# Designing a minibinder against aspartate 1-decarboxylase

The target was bacterial aspartate 1-decarboxylase.

Target sequence: MLRQFLMAKIHGGTVTRCDLNYEGSCGLGEELLQASGIRPLEKVLVLNVSTGNRLETYAIRSATRGEIALNGAAARYASPGDKVIIIAFAILSDSEIATHRARILILNDRNQIKSAKLQRVSAR

Starting binder sequence: EKYEVFIEYDDKGNIIFLLVNEDEIKAVISVDKNGKEVDAYFFPGVDEKEARRIVKEELKKLR

Modelled complex:
């Protein structure tokens, strides 16, 4: 059986840029990608805490440290300064669940990683 | 100083080392395929020299 589980959550992010003229994506600084384990082209859910909007898009690499950019059509869902939660999910087989560890990142107001924790799936 | 080390590979072929203590990530150190450090994050209180030493030891095990 395949089930979806949290793979990564970036909590407390601040949108740094909205670019309508770029392809639809969520731009993340390299350090955010590496610490979260989210890869370029991976599907992400972006929850805008400031507006209540949410959208599904894909991650891309940004050269700018601390960047959280919403590009293309995604740019209509946010303004710079909005607070967001970025979530990626893993599809796991039953044999993968016991060793799976989700990554929970908490950012400060400058999108610096304040804490990063591994969270295991509890046994049934 | 006692870390569980997790190893991942990114889409550029870098090796990403996560140094974890009690389920908290304390350092994220990335090296390229030649073993050269390309990025690093150290959380407060981390001995950066010790973290890099641990990564060098782990890298030797992969080669």
């Amino acid at each position: 059986m395949l089930r979806q589980f949290l793979m990564a959550k970036i909590h407390g992010g601040t949108v740094t840029r909205c670019d309508l003229n770029y392809e639809g994506s969520c731009g993340l600084g390299e350090e955010l990608l590496q610490a979260s384990g989210i890869r370029p082209l991976e599907k992400v859910l972006v929850l805008n805490v400031s507006t209540g909007n949410r959208l599904e898009t894909y991650a891309i690499r940004s050269a700018t440290r601390g960047e959280i950019a919403l590009n293309g059509a995604a740019a209509r869902y946010a303004s710079p300064g909005d607070k967001v939660i970025i979530i990626a999910f893993a599809i796991l087989s039953d044999s993968e669940i016991a060793t799976h560890r989700a990554r929970i990142l908490i950012l400060n107001d400058r999108n610096q990683i304040k804490s990063a924790k591994l969270q295991r799936v509890s046994a049934r | 100083e006692k870390y569980e080390v997790f190893i991942e590979y990114d889409d550029k072929g870098n090796i990403i080392f996560l140094l974890v203590n009690e389920d908290e990530i304390k350092a994220v150190i990335s090296v390229d395929k030649n073993g050269k450090e390309v990025d690093a994050y150290f959380f407060p209180g981390v001995d950066e020299k010790e973290a890099r030493r641990i990564v060098k030891e782990e890298l030797k095990k992969l080669r």

Every structure and outcome here was computed, and none was measured in a laboratory.

## Design 1: D39Y

Compared with the starting binder, D39Y was computed to be flat for binding. On the binder's fourth strand, D39 had formed a salt bridge with target R65. Tyrosine gave up that pairing and lay against target E31 and Q34 instead, so the new packing may have paid for the lost bridge. The starting binder remained the running best.

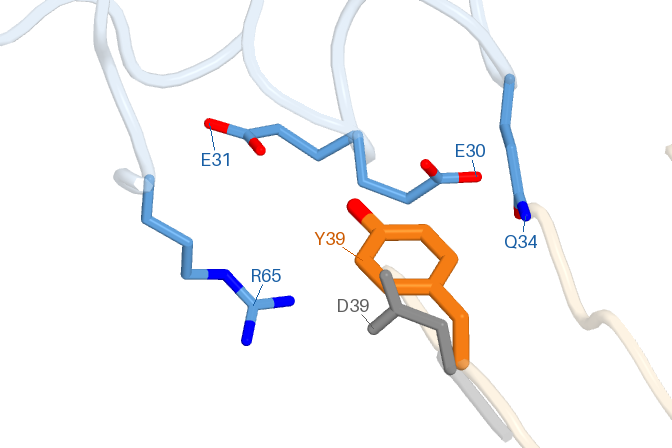
D39Y is shown with target E30, E31, Q34 and R65, the old side chain in gray, the new one in orange and target residues in blue. Only one of the repeated predictions is pictured each time, with dashes for its possible hydrogen bonds; a bond that most other predictions lack is treated as absent in the text.

## Design 2: D39A

Incorporating D39A was predicted to reduce affinity. Alanine could not form the salt bridge to target R65, and the binder could no longer be placed reliably on the target. Unlike tyrosine, a methyl group was probably too small to offer anything in exchange. D39 stayed.

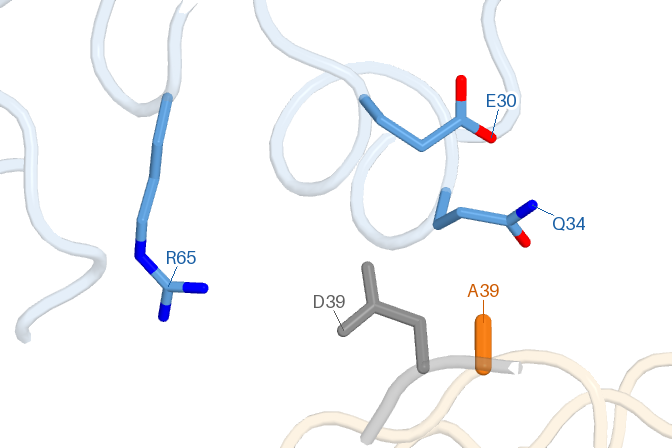
D39A is shown with target E30, Q34 and R65.

## Design 3: E8M

The predicted consequence of E8M was weakened binding. E8, on the binder's first strand, had made a salt bridge with target R103, and with methionine no dependable model of the complex emerged. Methionine has a similar reach but no charge, which suggested that the carboxylate mattered. The substitution was dropped.

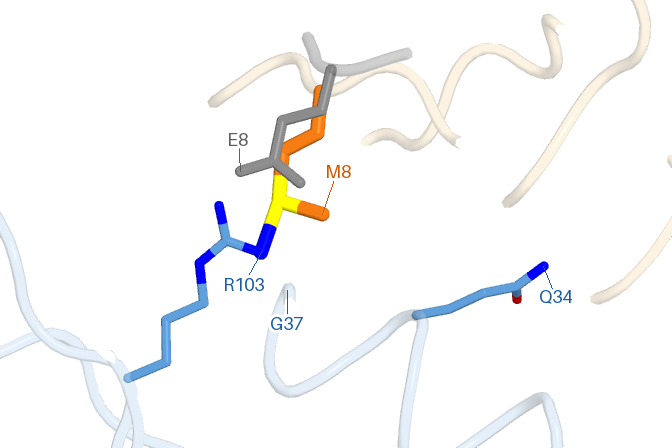
E8M is shown with target Q34, G37 and R103.

## Design 4: D10N

With D10N, the modelled affinity of the binder for the target rose sharply. D10, on the binder's first strand, had held a negative charge close to target E30. Asparagine only grazed target E30, R39 and R61, so the gain probably came from relieving repulsion: an amide keeps roughly the shape of aspartate without its charge. This design became the running best.

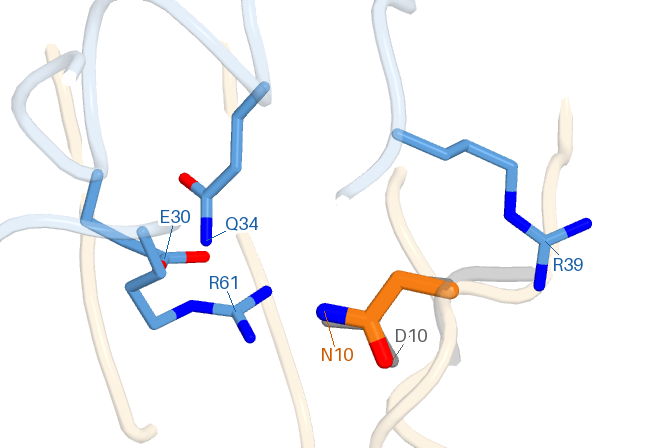
D10N is shown with target E30, Q34, R39 and R61.

## Design 5: F6V/K12R/S30V/F43I

With F6V/K12R/S30V/F43I applied, predicted binding was enhanced. In a binder loop, R12 rested against the like-charged target R61, as lysine had, and added a salt bridge to target E30. On the binder's third strand, S30V exchanged a hydrogen bond to target Q34 for packing against it.

Both phenylalanine replacements shed contacts. On the binder's first strand, F6 had lain against target R101 and L118, whereas V6 only brushed R101. Binder loop residue F43 had covered target I113 through A116, whereas I43 kept only I113. Packing was also lost between binder E24 and target K117, and between binder Y41 and target E31.

The contacts did not readily explain the gain, and no single substitution could be credited. All four entered the running best.

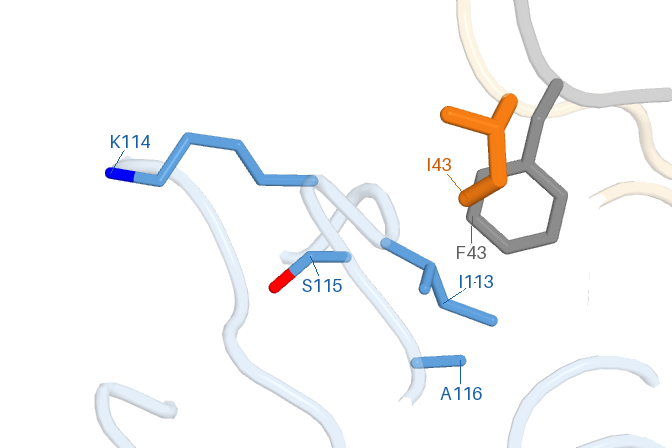
F43I is shown with target I113, K114, S115 and A116.

## Design 6: V20A

Following V20A, computed affinity was maintained relative to the running best. V20, on the binder's second strand, had leaned on target L118, which alanine scarcely reached. Meanwhile, binder D23 gained packing against that leucine and a salt bridge with target R101, perhaps offsetting the loss. V20 was retained.

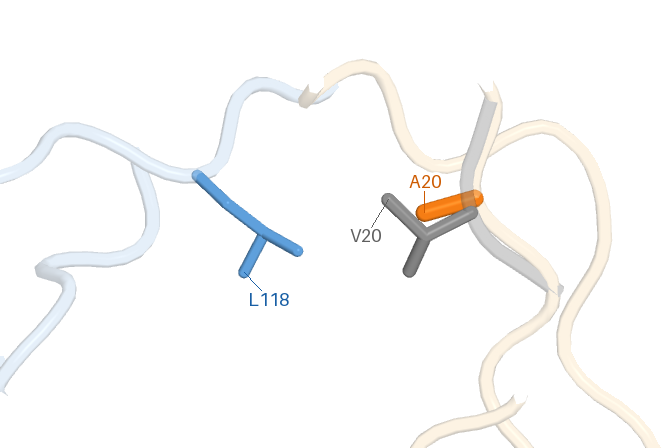
V20A is shown with target L118.

## Design 7: V6F/D11H/L18Q/V30N

Against the running best, V6F/D11H/L18Q/V30N was computed to be strongly negative for binding. Binder loop residue D11 had sat against target P40 and formed a salt bridge with target R61, while binder V30 had packed against target Q34. Binder V6 had lightly touched target R101, and binder L18 had done the same with target Q34 and R103.

The new design had no trustworthy bound arrangement from which to read contacts. Losing the acid beside target R61 was a plausible cause, but the four effects could not be separated. None of the substitutions was kept.

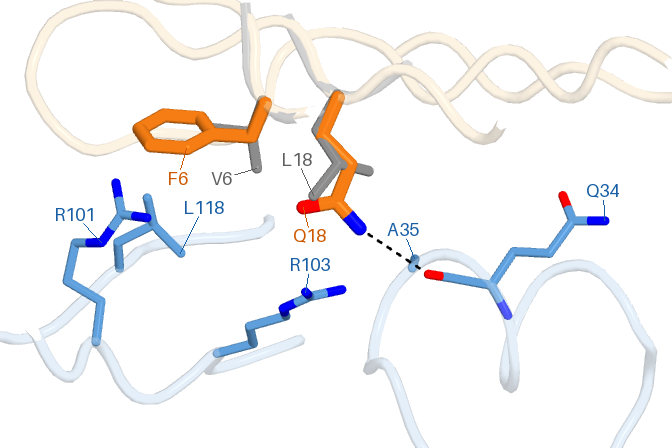
L18Q and V6F are shown with target Q34, A35, R101, R103 and L118.

## Design 8: K33L

Incorporating K33L was predicted to leave affinity essentially unaltered. Neither lysine nor leucine at this binder loop position made lasting contact with the target, so the added hydrophobic surface presumably had nothing to bury itself against. The running best stood.

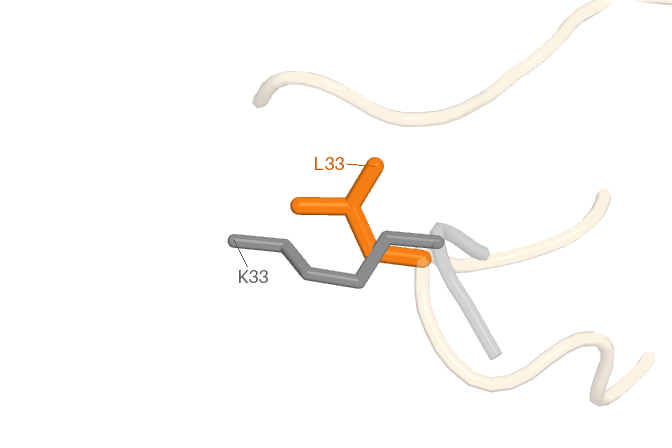
K33L is shown with no target residue close enough to draw.

## Design 9: K56E

The modelled consequence of K56E was preserved binding. Position 56 lay in the binder's helix and did not steadily engage the target with either side chain. Even a charge reversal apparently mattered little without a partner nearby. It was not carried forward.

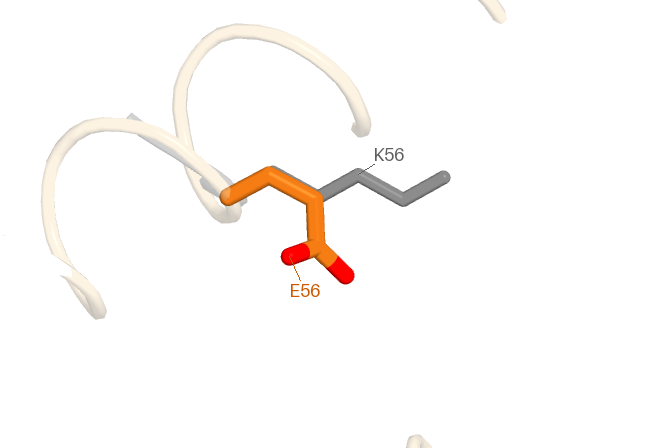
K56E is shown with no target residue within drawing range.

## Design 10: R12Q

With R12Q, predicted affinity stayed about where it was. Glutamine in this binder loop still lay against target R61, but it lost both the salt bridge to target E30 and the like-charge pairing with R61. The lost attraction and the relieved repulsion may have cancelled. This also cautioned against crediting that bridge alone for the gain in design 5. R12 stayed.

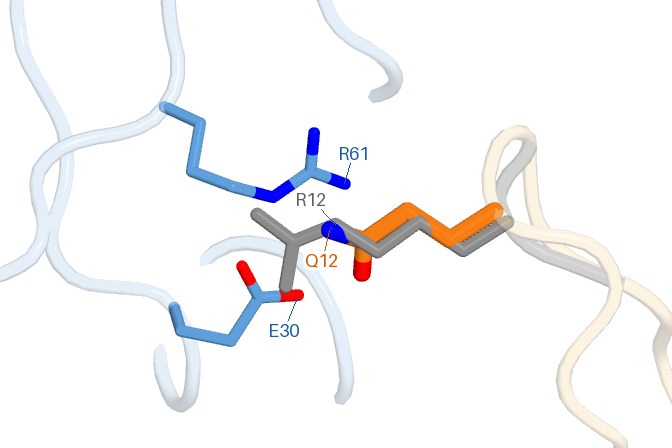
R12Q is shown with target E30 and R61.

## Design 11: E8Y

With E8Y applied, binding was expected to be reduced. Tyrosine packed against target R103 in place of the glutamate's salt bridge. Binder L18 and I25 gained packing with target R103 and K117, respectively, while binder V28 lost its contact with target A35. Two uncharged replacements had now fared worse, which suggested that this arginine was best met by a negative charge. E8 was kept.

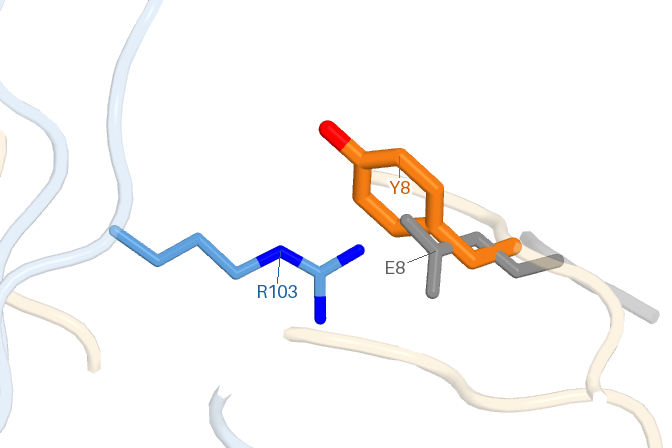
E8Y is shown with target R103.

## Design 12: E24Y

Following E24Y, computed affinity increased over that of the running best. E24, on the binder's third strand, had only skimmed target S115, A116 and K117, whereas tyrosine settled against S115 and K117. An aromatic ring offers a broad face to the aliphatic part of a lysine, which may explain the gain.

Elsewhere, binder D39 gained a hydrogen bond to target Q34 and binder Y41 regained packing with target E31, while binder I16 lost its packing with target Q34. This design became the running best.

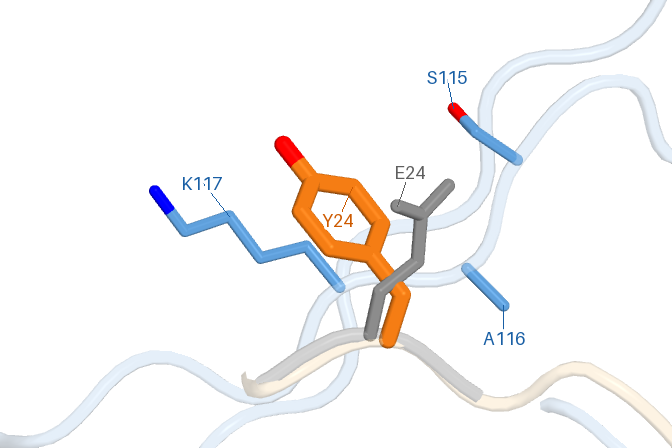
E24Y is shown with target S115, A116 and K117.

## Design 13: L18F

Compared with the running best, L18F was computed to be negative for binding. On the binder's second strand, L18 had hardly reached target Q34 and R103. Phenylalanine pressed against both and against target A35, and binder I16 regained its contact with Q34.

However, binder V28 lost its packing with target A35, and target Q34 lost both its packing with binder V30 and its hydrogen bond with binder D39. The larger ring seemed to win contacts by displacing its neighbors. L18 was retained.

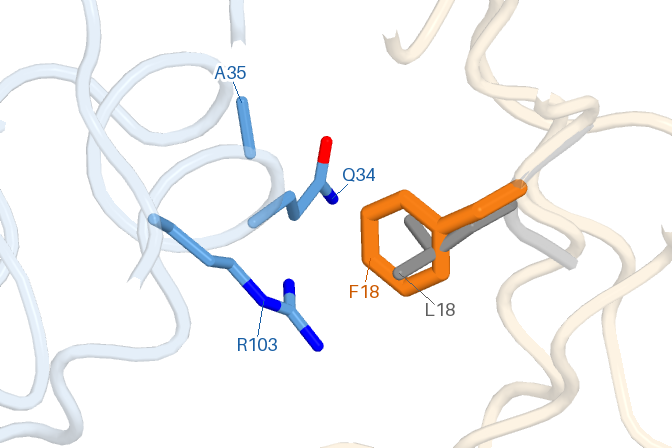
L18F is shown with target Q34, A35 and R103.

## Design 14: Y9R

Incorporating Y9R made no appreciable difference to predicted affinity. This residue on the binder's first strand made a hydrogen bond to target R39 through its backbone, and arginine preserved it. The side chain's identity probably mattered little for that reason. The running best kept Y9.

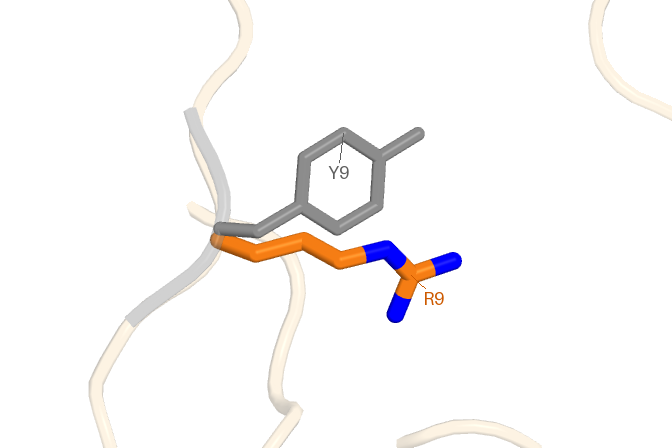
Y9R is shown with no target residue near enough to include.

## Design 15: K56E

The computed consequence of K56E, now tried in the binder carrying Y24, was preserved binding. As before, neither lysine nor glutamate at this helix position held a stable contact with the target. K56 remained.

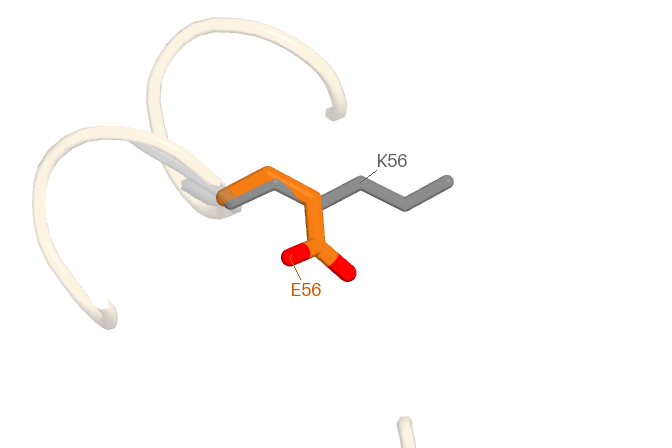
K56E is shown with no target residue close enough to appear.

## Design 16: I15R

With I15R, modelled affinity held roughly level. Neither side chain at this position on the binder's second strand engaged the target consistently. Neighboring binder I16 regained packing against target Q34, with no evident benefit. The substitution was not adopted.

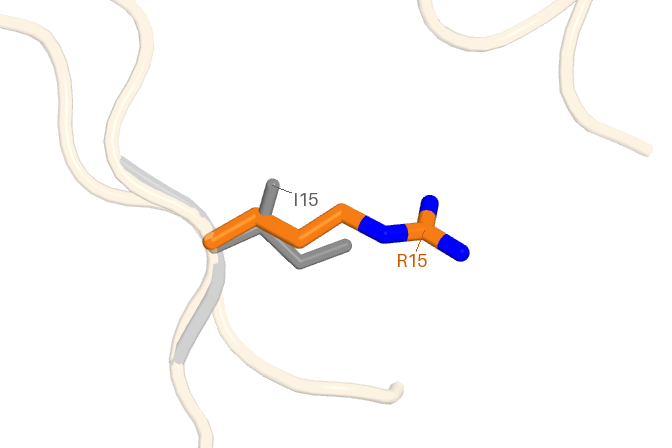
I15R is shown with no target residue within drawing range.

## Design 17: D39A

With D39A applied to the current running best, predicted binding was reduced. Binder D39 had made both a salt bridge with target R65 and a hydrogen bond to target Q34, while alanine managed only a glancing contact with Q34. As in design 2, shortening the side chain seemed to remove useful interactions without replacing them. D39 stayed.

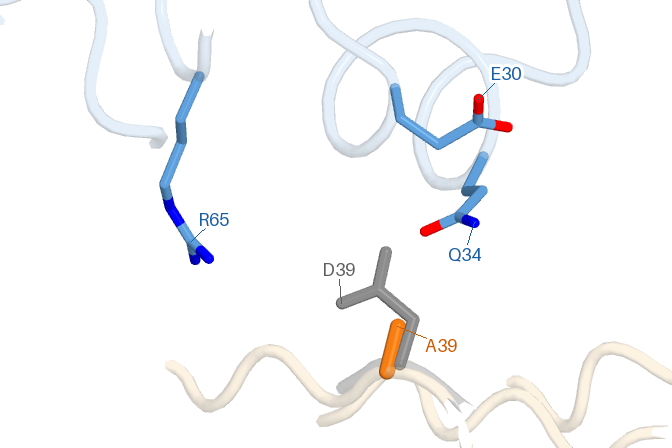
D39A is shown beside target E30, Q34 and R65.

## Design 18: I7V

Following I7V, expected affinity was maintained relative to the running best. Although it sat next to E8 on the binder's first strand, position 7 made no persistent target contact before or after. Removing a methyl group there apparently cost the interface little. I7 was kept.

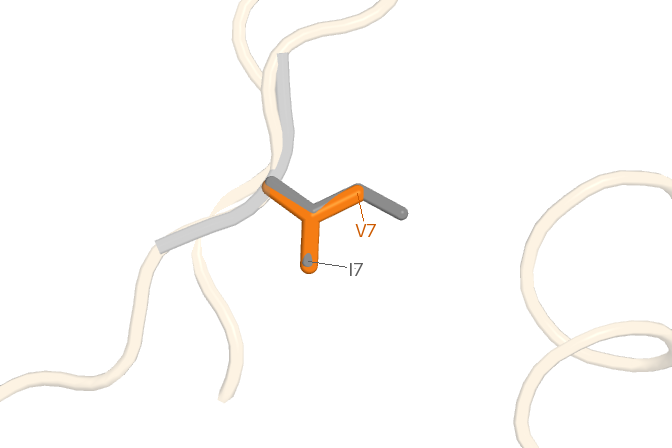
I7V is shown with no target residue near enough to draw.

## Design 19: E8R/N10L/D23N/D39E

Against the running best, E8R/N10L/D23N/D39E was computed to be strongly negative for binding. Binder E8 had paired with target R103, and binder D39 with target R65 and Q34. Binder N10 had just touched target R39, and binder loop residue D23 had shared a backbone-to-backbone hydrogen bond with target L118.

The new complex was too uncertain for its contacts to be read. E8R was a reasonable suspect, since it put a positive charge where an acid had faced an arginine, but its effect was not isolated. All four substitutions were discarded.

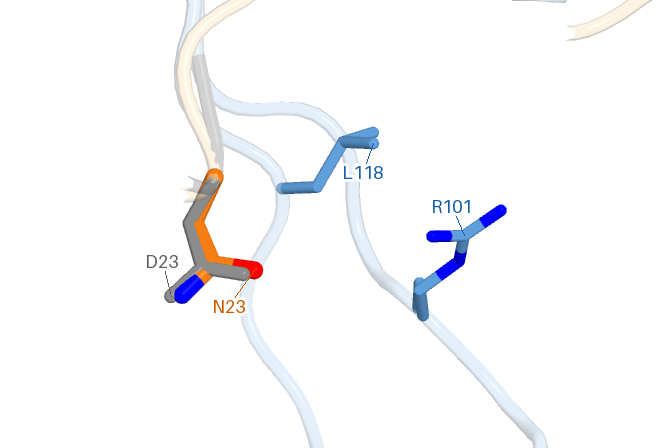
D23N is shown with target R101 and L118.

## The overall best design

Design 12 was the overall best, carrying F6V/D10N/K12R/E24Y/S30V/F43I. It was predicted to bind far better than the starting binder, and its interface was modelled with confidence.

Final binder sequence: EKYEVVIEYNDRGNIIFLLVNEDYIKAVIVVDKNGKEVDAYFIPGVDEKEARRIVKEELKKLR

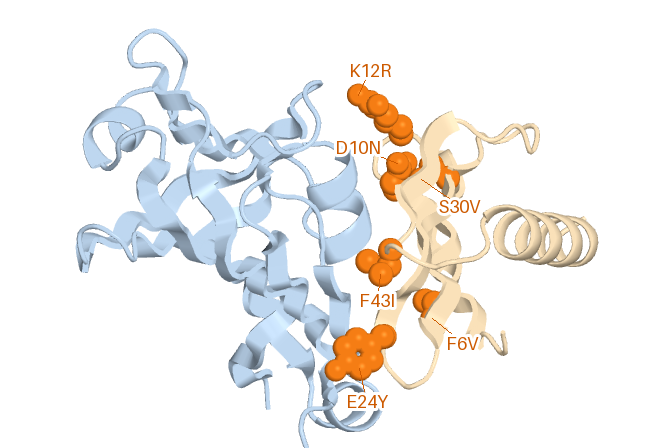
The whole final complex is shown with the target in pale blue, the binder in pale orange and the side chains that differ from the start as orange spheres.

## What this target wants from a binder

The predictions favored acids facing the target's arginines: binder E4, E8, D11 and D39 paired with target R101, R103, R61 and R65, respectively. The evidence for charge was clearest at E8, while E4 was never varied and D11 never alone. Binder position 39 seemed to need a side chain that reached the target, since tyrosine matched aspartate and alanine fell short. Near target E30, neutral asparagine was strongly preferred to aspartate at binder position 10.

They also favored tyrosine at binder position 24, against target S115 and K117. On either side, binder D23 and I25 made backbone hydrogen bonds with target L118 and A116. Binder valines 20, 28 and 30 packed against target L118, A35 and Q34, respectively, although alanine served about as well at position 20. Binder Y41 and I43 covered target I113, and the backbones of binder Y9 and A40 bonded to target R39 and R65.

The predictions argued against removing the binder's charge at position 8, placing aspartate at 10, trimming 39 to alanine or crowding 18 with phenylalanine. The substitutions tried at binder positions 7, 9, 15, 33 and 56, whose side chains made no steady target contact, left predicted binding about the same.